# Designing a helical minibinder for a bacterial acyltransferase

How can a small protein cover a surface that is both greasy and positively charged? This site on a bacterial acyltransferase consists of a helix rich in isoleucine and arginine, together with a nearby loop. A binder has to shield the hydrocarbon from water while leaving the charged groups either solvated or paired. All structures and binding outcomes described here are computed, and none comes from an experiment.

Target sequence: MKLRIIAMEIISKIIRSIRMKSHQLQGYANIDKSVILESRLVLDKVYPQGIHIGENSLIASGTTILCHEHVKRDPIDPRNPWVTDTYIGKNCFIGVGSMILPGVRIGDEVIVGAATVVTKDVPSNSIVVGNPGRILDRKISMNSHAVLSEFDQN

Starting binder sequence: MLKEFYKEMDEEYEEVFDLLEKLQEANKNGDDSPETDELMIQFVKAFAKLMASFERIELLESQ

Predicted starting complex, target first:
Amino acid sequence: MKLRIIAMEIISKIIRSIRMKSHQLQGYANIDKSVILESRLVLDKVYPQGIHIGENSLIASGTTILCHEHVKRDPIDPRNPWVTDTYIGKNCFIGVGSMILPGVRIGDEVIVGAATVVTKDVPSNSIVVGNPGRILDRKISMNSHAVLSEFDQN
Amino acid sequence: MLKEFYKEMDEEYEEVFDLLEKLQEANKNGDDSPETDELMIQFVKAFAKLMASFERIELLESQ
């Protein structure tokens, strides 16, 4: 058991590093190296450099982050998607299965609840939940990858 | 072609991560069964496959 645990810890660190390097090579140039990216993420492939994620943020499994849309169509050239930058600040926790829509600006120290669809900008030190996302009337403070205890008091 | 290699590597990463989660659960339960030993073998094999895919991509990107 001890040898198994040690091997698992070493391999885990290596695969996370490989994934971050792979994303950088694929053009995700604006995701800070300290960001934790979990599994089954859907990161925008049309405009990967449009994704900005600040230091020490955690993107939980199954999250979708978009930087393009086809809703507004140009009748002359509808093949061109509209691209825009999408921002997530420092020390954020983006909950499991969330969706961050194109052009959304999320500030620093934000919690996005599980399965939330963030449709509009979220100020720093906020909690957003639901579909469509609603900002709760509570201020929070977070540190690197920390779980917020104040979220549980509602 | 390079896009296909990235897709394959992403799938390999997900396999390694899924096995890691199963092994973490086995560790919490103190499970030293032969089934857990097999999971560990699968985990190391999946990791080797991911490493090979990443090395291939690094070589191609350096050209």

The binder has 63 residues, with two helices that lie against the target helix and a connecting loop near the target's N-terminus. Each variant makes one edit to the running best, which is initially the starting design, and is compared with it.

## 1. Val16Thr

Val16Thr is predicted to weaken binding greatly. Binder Val16, in the first helix, rests against target Ile15. Threonine has nearly the same shape but replaces a methyl group with a hydroxyl, which is probably costly to bury against hydrocarbon. The variant yields no reliable bound model, and valine stays.

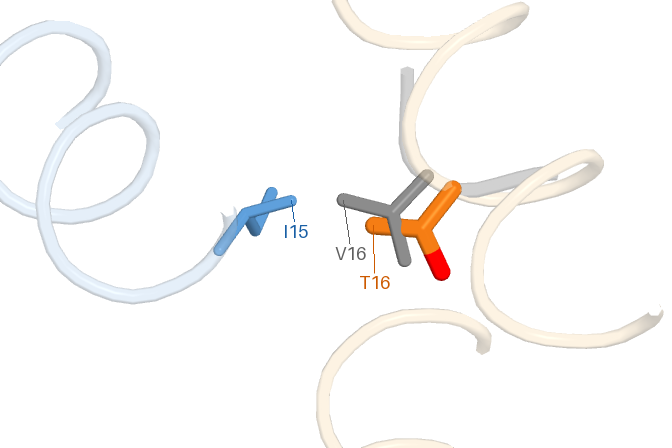
Val16Thr beside target Ile15, with the old side chain in gray, the new one in orange and the target in blue. The close-ups each come from a single predicted structure, whose polar contacts are dashed; some don't hold up in repeat predictions, and the text doesn't count them.

## 2. Phe47Ile

Phe47Ile is computed to be highly unfavorable. From the second helix, binder Phe47 spans target Ile11, Ile14 and Ile15. Isoleucine is also hydrophobic, but its shorter, branched side chain presumably fits this patch less well. The variant cannot be placed on the target with confidence and is dropped.

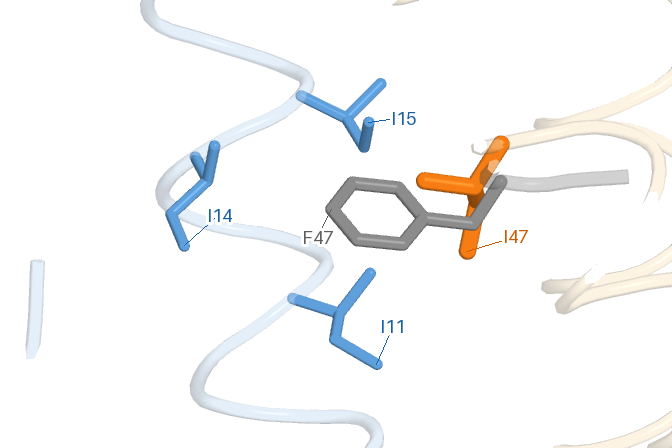
Phe47Ile with target Ile11, Ile14 and Ile15.

## 3. Tyr13Arg

The Tyr13Arg variant is expected to be a much weaker binder. Tyr13, in the binder's first helix, lies against target Ile15 and Arg19. Arginine removes a ring that seems to fit there and may bring like charges together, although no dependable pose is available to confirm this. Tyrosine is retained.

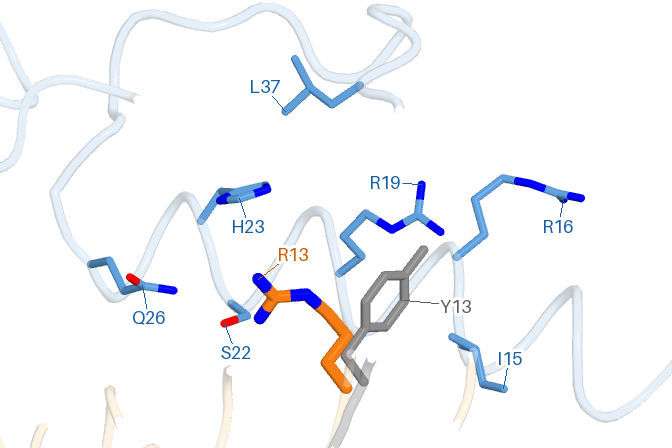
Tyr13Arg among target residues including Ile15, Arg16, Arg19 and Leu37.

## 4. Phe47Met

For Phe47Met, the predicted effect is strongly negative. Methionine is nonpolar and flexible, but probably cannot reproduce the broad face that the binder's ring presents to target Ile11, Ile14 and Ile15. Its bound arrangement is uncertain, and the starting design remains the running best.

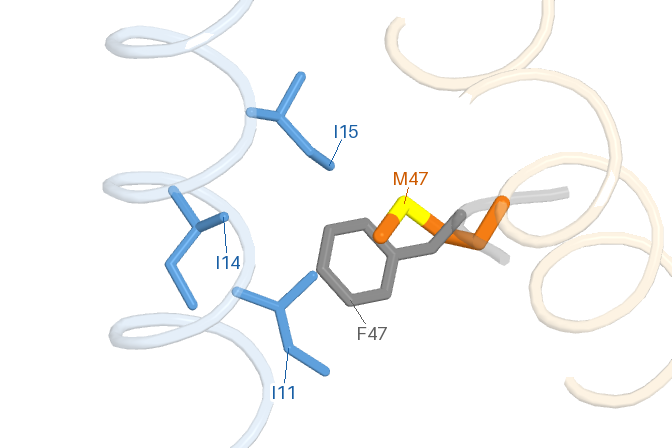
Phe47Met against target Ile11, Ile14 and Ile15.

## 5. Gln24Arg

Gln24Arg is predicted to strengthen binding. Binder Gln24, in the first helix, only grazes target Met8, whereas arginine hydrogen-bonds to target Ser12, despite approaching the like charge of target Arg16. Binder Leu20 also gains contact with Ser12, and binder Tyr13 replaces Glu14 against target Ser39. Which of these changes matters is unclear. The variant becomes the running best.

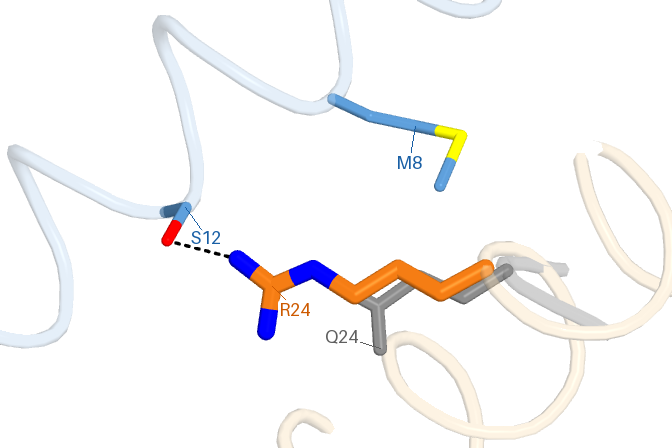
Gln24Arg near target Met8 and Ser12.

## 6. Arg24His

Arg24His is computed to be unfavorable. Histidine leans on target Met8 but lacks the hydrogen bond to Ser12. Elsewhere, binder Tyr13 leaves target Ser39, while binder Glu14 gains a salt bridge to target Arg19. These mixed changes point to no single cause, and Arg24 stays.

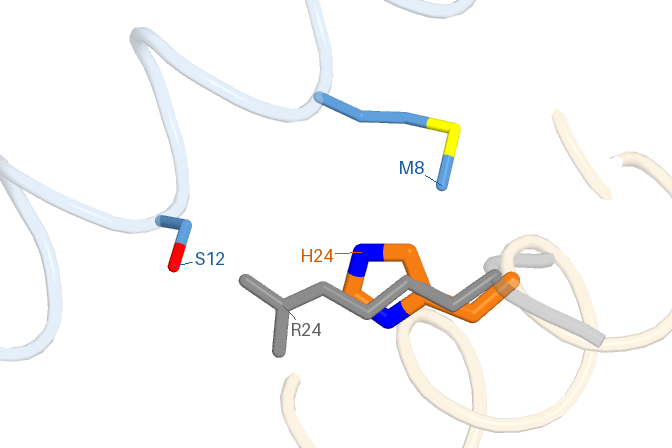
Arg24His near target Met8 and Ser12.

## 7. Asn27Gln

Asn27Gln leaves predicted binding about the same. Late in the first helix, binder Asn27 hydrogen-bonds to target Arg4 and touches Ile5 and Met8. The longer glutamine keeps only the Ile5 contact, while binder Arg24 takes over from Met40 against target Met8. The hydrogen bond therefore appears dispensable. The running best keeps asparagine.

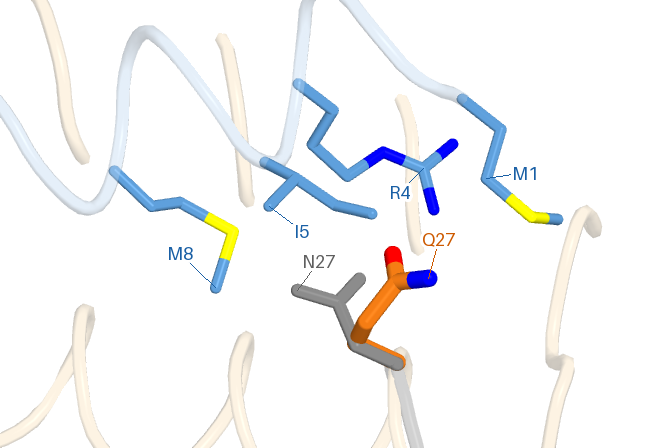
Asn27Gln with target Met1, Arg4, Ile5 and Met8.

## 8. Asn27Ala

With Asn27Ala, the design is expected to be a far weaker binder. No trustworthy pose emerges, but alanine is probably too short to fill the space beside target Arg4, Ile5 and Met8. Since glutamine is tolerated without the hydrogen bond, lost packing is a plausible explanation. The edit is discarded.

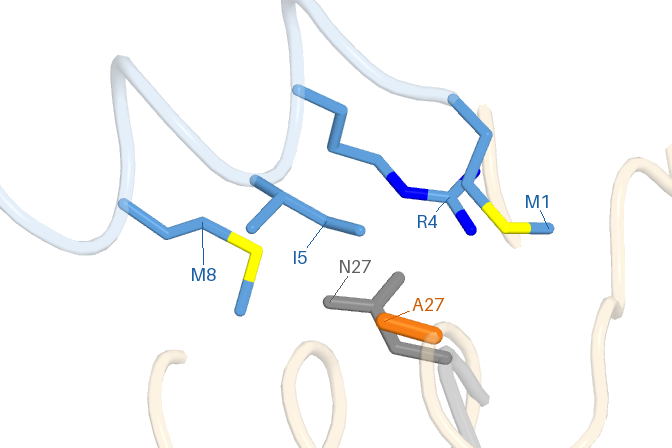
Asn27Ala laid onto the earlier design's pose, with target Met1, Arg4, Ile5 and Met8.

## 9. Glu14Gln

The predicted effect of Glu14Gln is negative. In the running best, Glu14 of the binder's first helix rests against Arg40 in the target loop. Glutamine removes the charge and keeps that contact, while binder Tyr13 loses its contact with target Ser39. That neighboring loss may contribute, but the cause is uncertain. The edit is not kept.

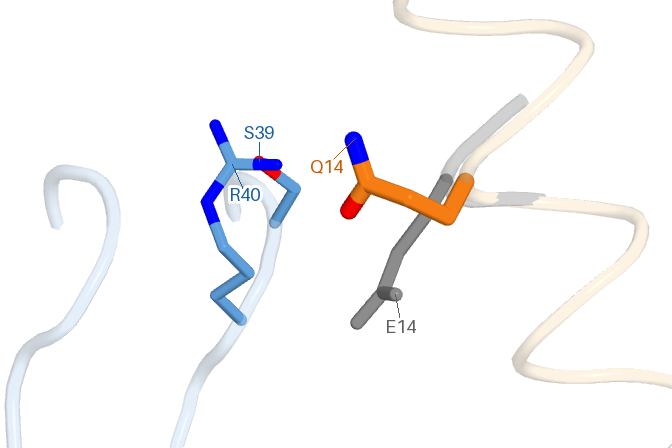
Glu14Gln beside target Ser39 and Arg40.

## 10. Thr36Tyr

Thr36Tyr is predicted to weaken binding sharply. Either side chain at this second-helix position touches target Arg4. With tyrosine, however, binder Asn27 loses its packing against target Ile5 and Met8, and binder Met40 loses Arg4. The bulky ring may pry this end of the interface apart. New salt bridges from binder Glu14 to target Arg19 and Arg40 do not compensate, and threonine stays.

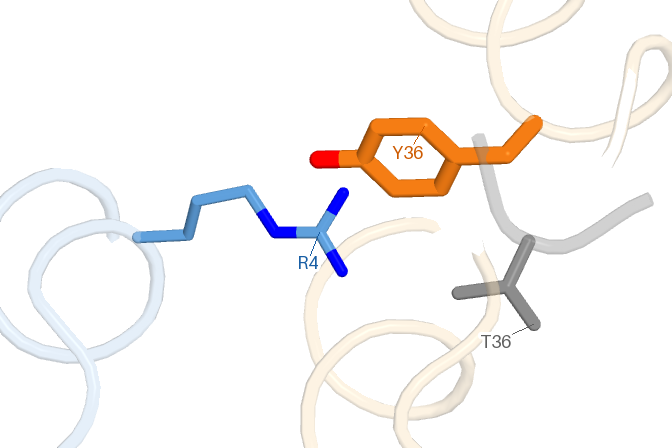
Thr36Tyr beside target Arg4.

## 11. Lys28Arg

Lys28Arg is computed to be favorable. Neither side chain makes lasting contact with the target from this position near the end of the first helix. Farther away, binder Tyr13 gains a hydrogen bond to the backbone of target Leu37, and binder Glu14 gains a salt bridge to target Arg40. The benefit seems indirect, and the contacts do not show how it arises. Arg28 joins Arg24 in the running best.

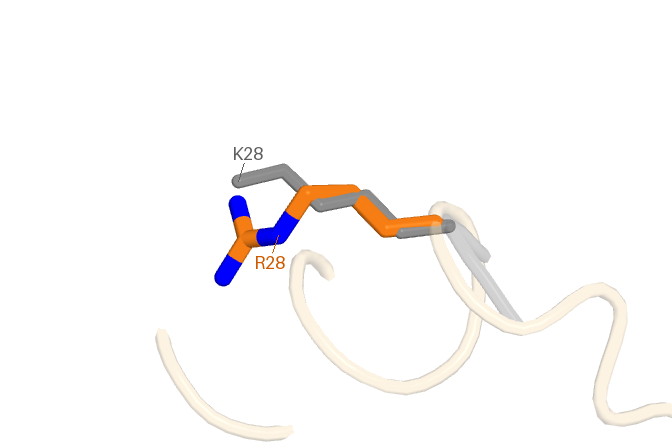
Lys28Arg, with no target residue close enough to be drawn.

## 12. Phe47Trp

Phe47Trp has a large negative predicted effect. Tryptophan still touches target Ile11 and Ile15 but misses Ile14, and added contacts from binder Glu14 to target Arg19, Ser39 and Arg40 do not rescue it. The patch appears to select for phenylalanine's size and shape, beyond aromatic character alone. Phe47 is retained.

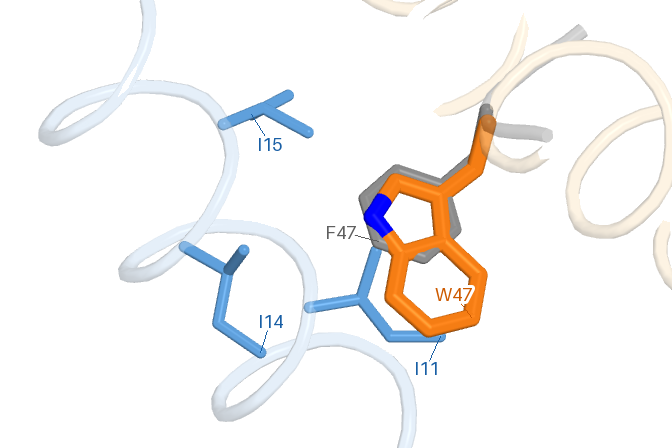
Phe47Trp with target Ile11, Ile14 and Ile15.

## 13. Glu14Ala

The Glu14Ala variant is expected to be a stronger binder. Alanine still touches target Arg40 but gives up the salt bridge. Exposed ion pairs often contribute little, and alanine favors helix formation, so a compact residue may serve better here. Removing the charge is unlikely to be the whole reason, given the earlier result with glutamine. Ala14 is carried forward with Arg24 and Arg28.

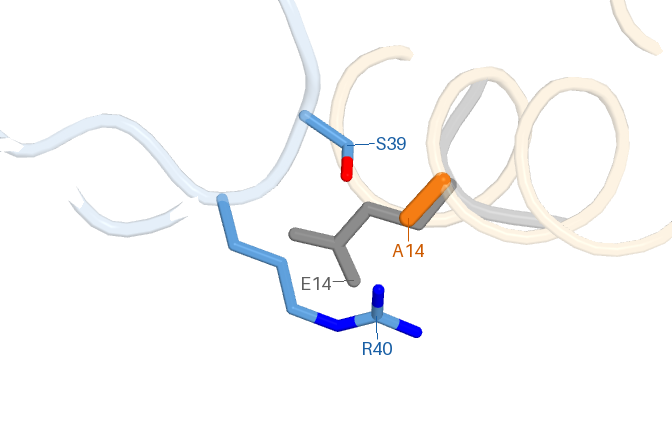
Glu14Ala beside target Ser39 and Arg40.

## 14. Met40Asp

Met40Asp is computed to be very unfavorable. Binder Met40, in the second helix, lies against target Arg4 and Met8, while the short, charged aspartate holds neither. Binder Asn27 and Phe43 also lose Met8, and the backbone of binder Asp31 loses its hydrogen bond to Arg4. Nonpolar packing here appears to outweigh a new salt bridge between binder Arg24 and target Glu9. Methionine stays.

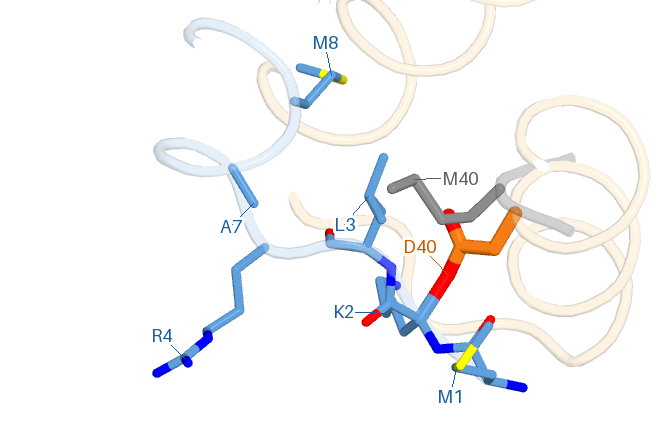
Met40Asp among target residues including Arg4, Ala7 and Met8.

## 15. Arg24Glu

Arg24Glu is computed to be roughly neutral. Glutamate only brushes target Met8, giving up the hydrogen bond to Ser12 but also removing a positive charge near target Arg16. These effects may cancel. Neither that bond nor a positive charge seems essential, and the contacts do not explain why glutamine and histidine fare worse. The running best keeps Arg24.

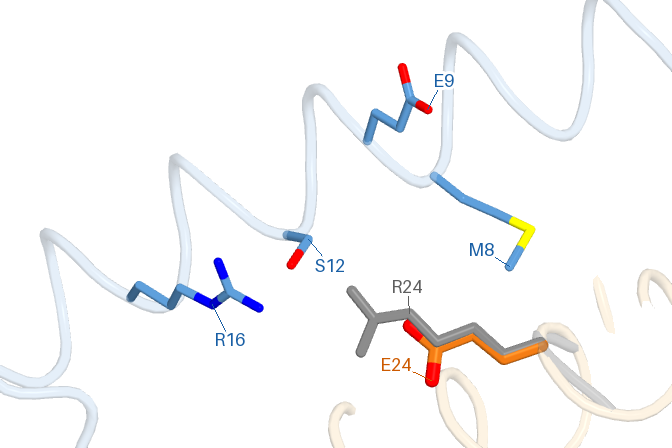
Arg24Glu with target Met8, Glu9, Ser12 and Arg16.

## 16. Phe47Glu

Phe47Glu is predicted to weaken binding severely, and no credible complex is obtained. In the existing pose, a carboxylate would face target Ile11, Ile14 and Ile15, probably shedding water without finding a polar partner. It would also lack the ring's fit. The edit is rejected.

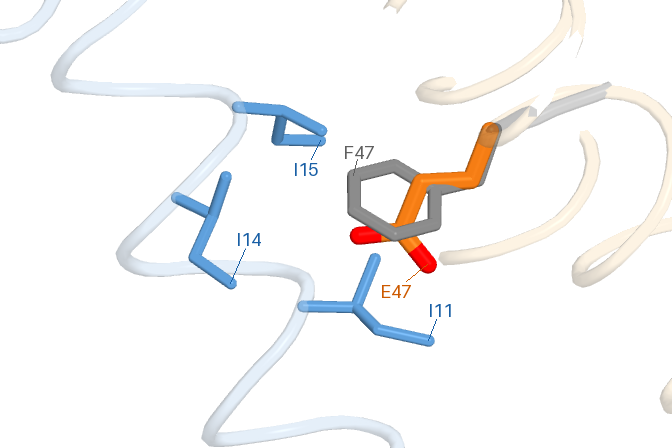
Phe47Glu laid onto the earlier design's pose, with target Ile11, Ile14 and Ile15.

## 17. Tyr6Val

Tyr6Val is expected to give a much weaker binder. Early in the first helix, binder Tyr6 touches target Gln26, and valine touches both Leu25 and Gln26. The interface shifts, with new contacts to target Ile18 and Ser22, but binder Ala14, Phe54 and Glu61 lose target Arg40, Ser22 and Leu25, respectively. The smaller side chain may let the helices settle into a poorer arrangement. Tyr6 stays.

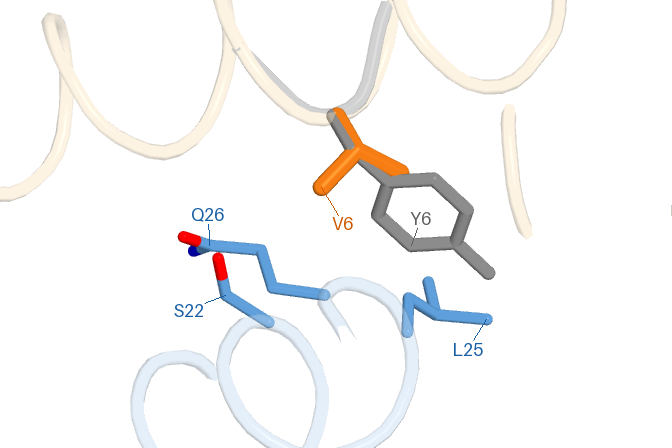
Tyr6Val with the old binder laid onto the new pose, near target Ser22, Leu25 and Gln26.

## 18. Tyr13Trp

For Tyr13Trp, the predicted effect is strongly negative. Tryptophan keeps contact with target Ile15 and Arg19 but loses Ser39 and the hydrogen bond to the Leu37 backbone. Binder Asp10 also loses its salt bridge to Arg19, and binder Phe17 and Arg24 lose their links to target Glu38 and Ser12, respectively. Tyrosine's size and hydroxyl seem suited to bridging the target's helix and loop, and it is retained.

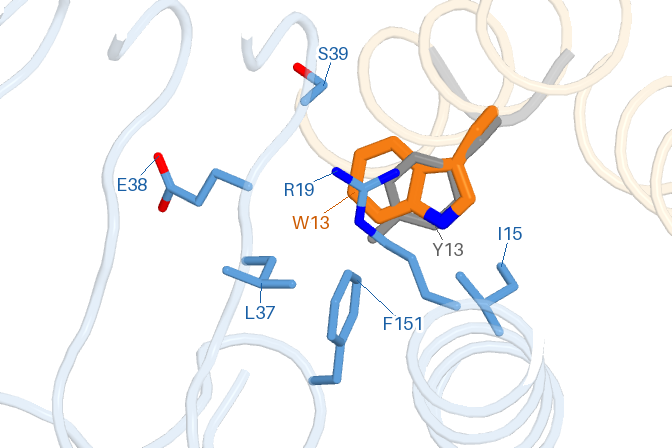
Tyr13Trp among target residues including Ile15, Arg19, Leu37 and Ser39.

## The final design and what this target wants

The overall best design carries Glu14Ala, Gln24Arg and Lys28Arg. It is predicted to bind far more strongly than the starting design, and its interface is modelled with confidence.

Final binder sequence: MLKEFYKEMDEEYAEVFDLLEKLREANRNGDDSPETDELMIQFVKAFAKLMASFERIELLESQ

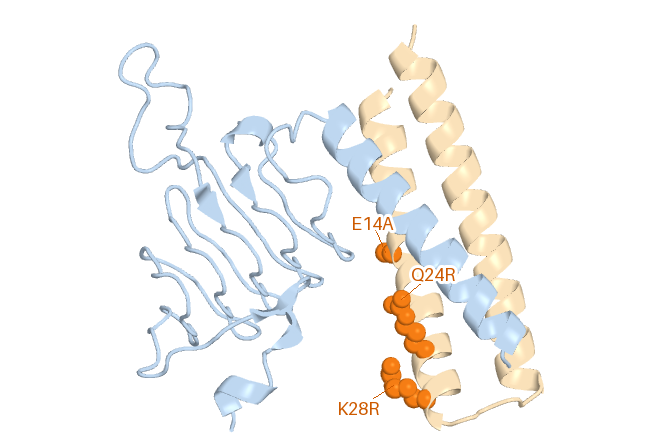
The final complex, with the target in pale blue, the binder in pale orange and the side chains changed by Glu14Ala, Gln24Arg and Lys28Arg as orange spheres.

The predictions favor a closely fitted nonpolar surface along the target helix. Binder Phe47 covers target Ile11, Ile14 and Ile15, binder Val16 meets Ile15, and binder Met40 lies against target Arg4 and Met8. Around this core, they favor tyrosine at binder position 13 to link the target's helix and loop, tyrosine over valine at 6, a compact threonine at 36, and asparagine or glutamine at 27.

The computed gains come from the edges of the binder's interface: alanine at 14, arginine at 24 (where glutamate does about as well), and arginine at 28, which appears to act indirectly. Extra salt bridges are a poor guide to predicted binding, despite the target's many arginines. The predictions argue against placing polar or charged groups on the hydrophobic patches, adding bulk at 36, trimming position 27 to alanine, and exchanging a well-fitted aromatic ring for a side chain of another size or shape.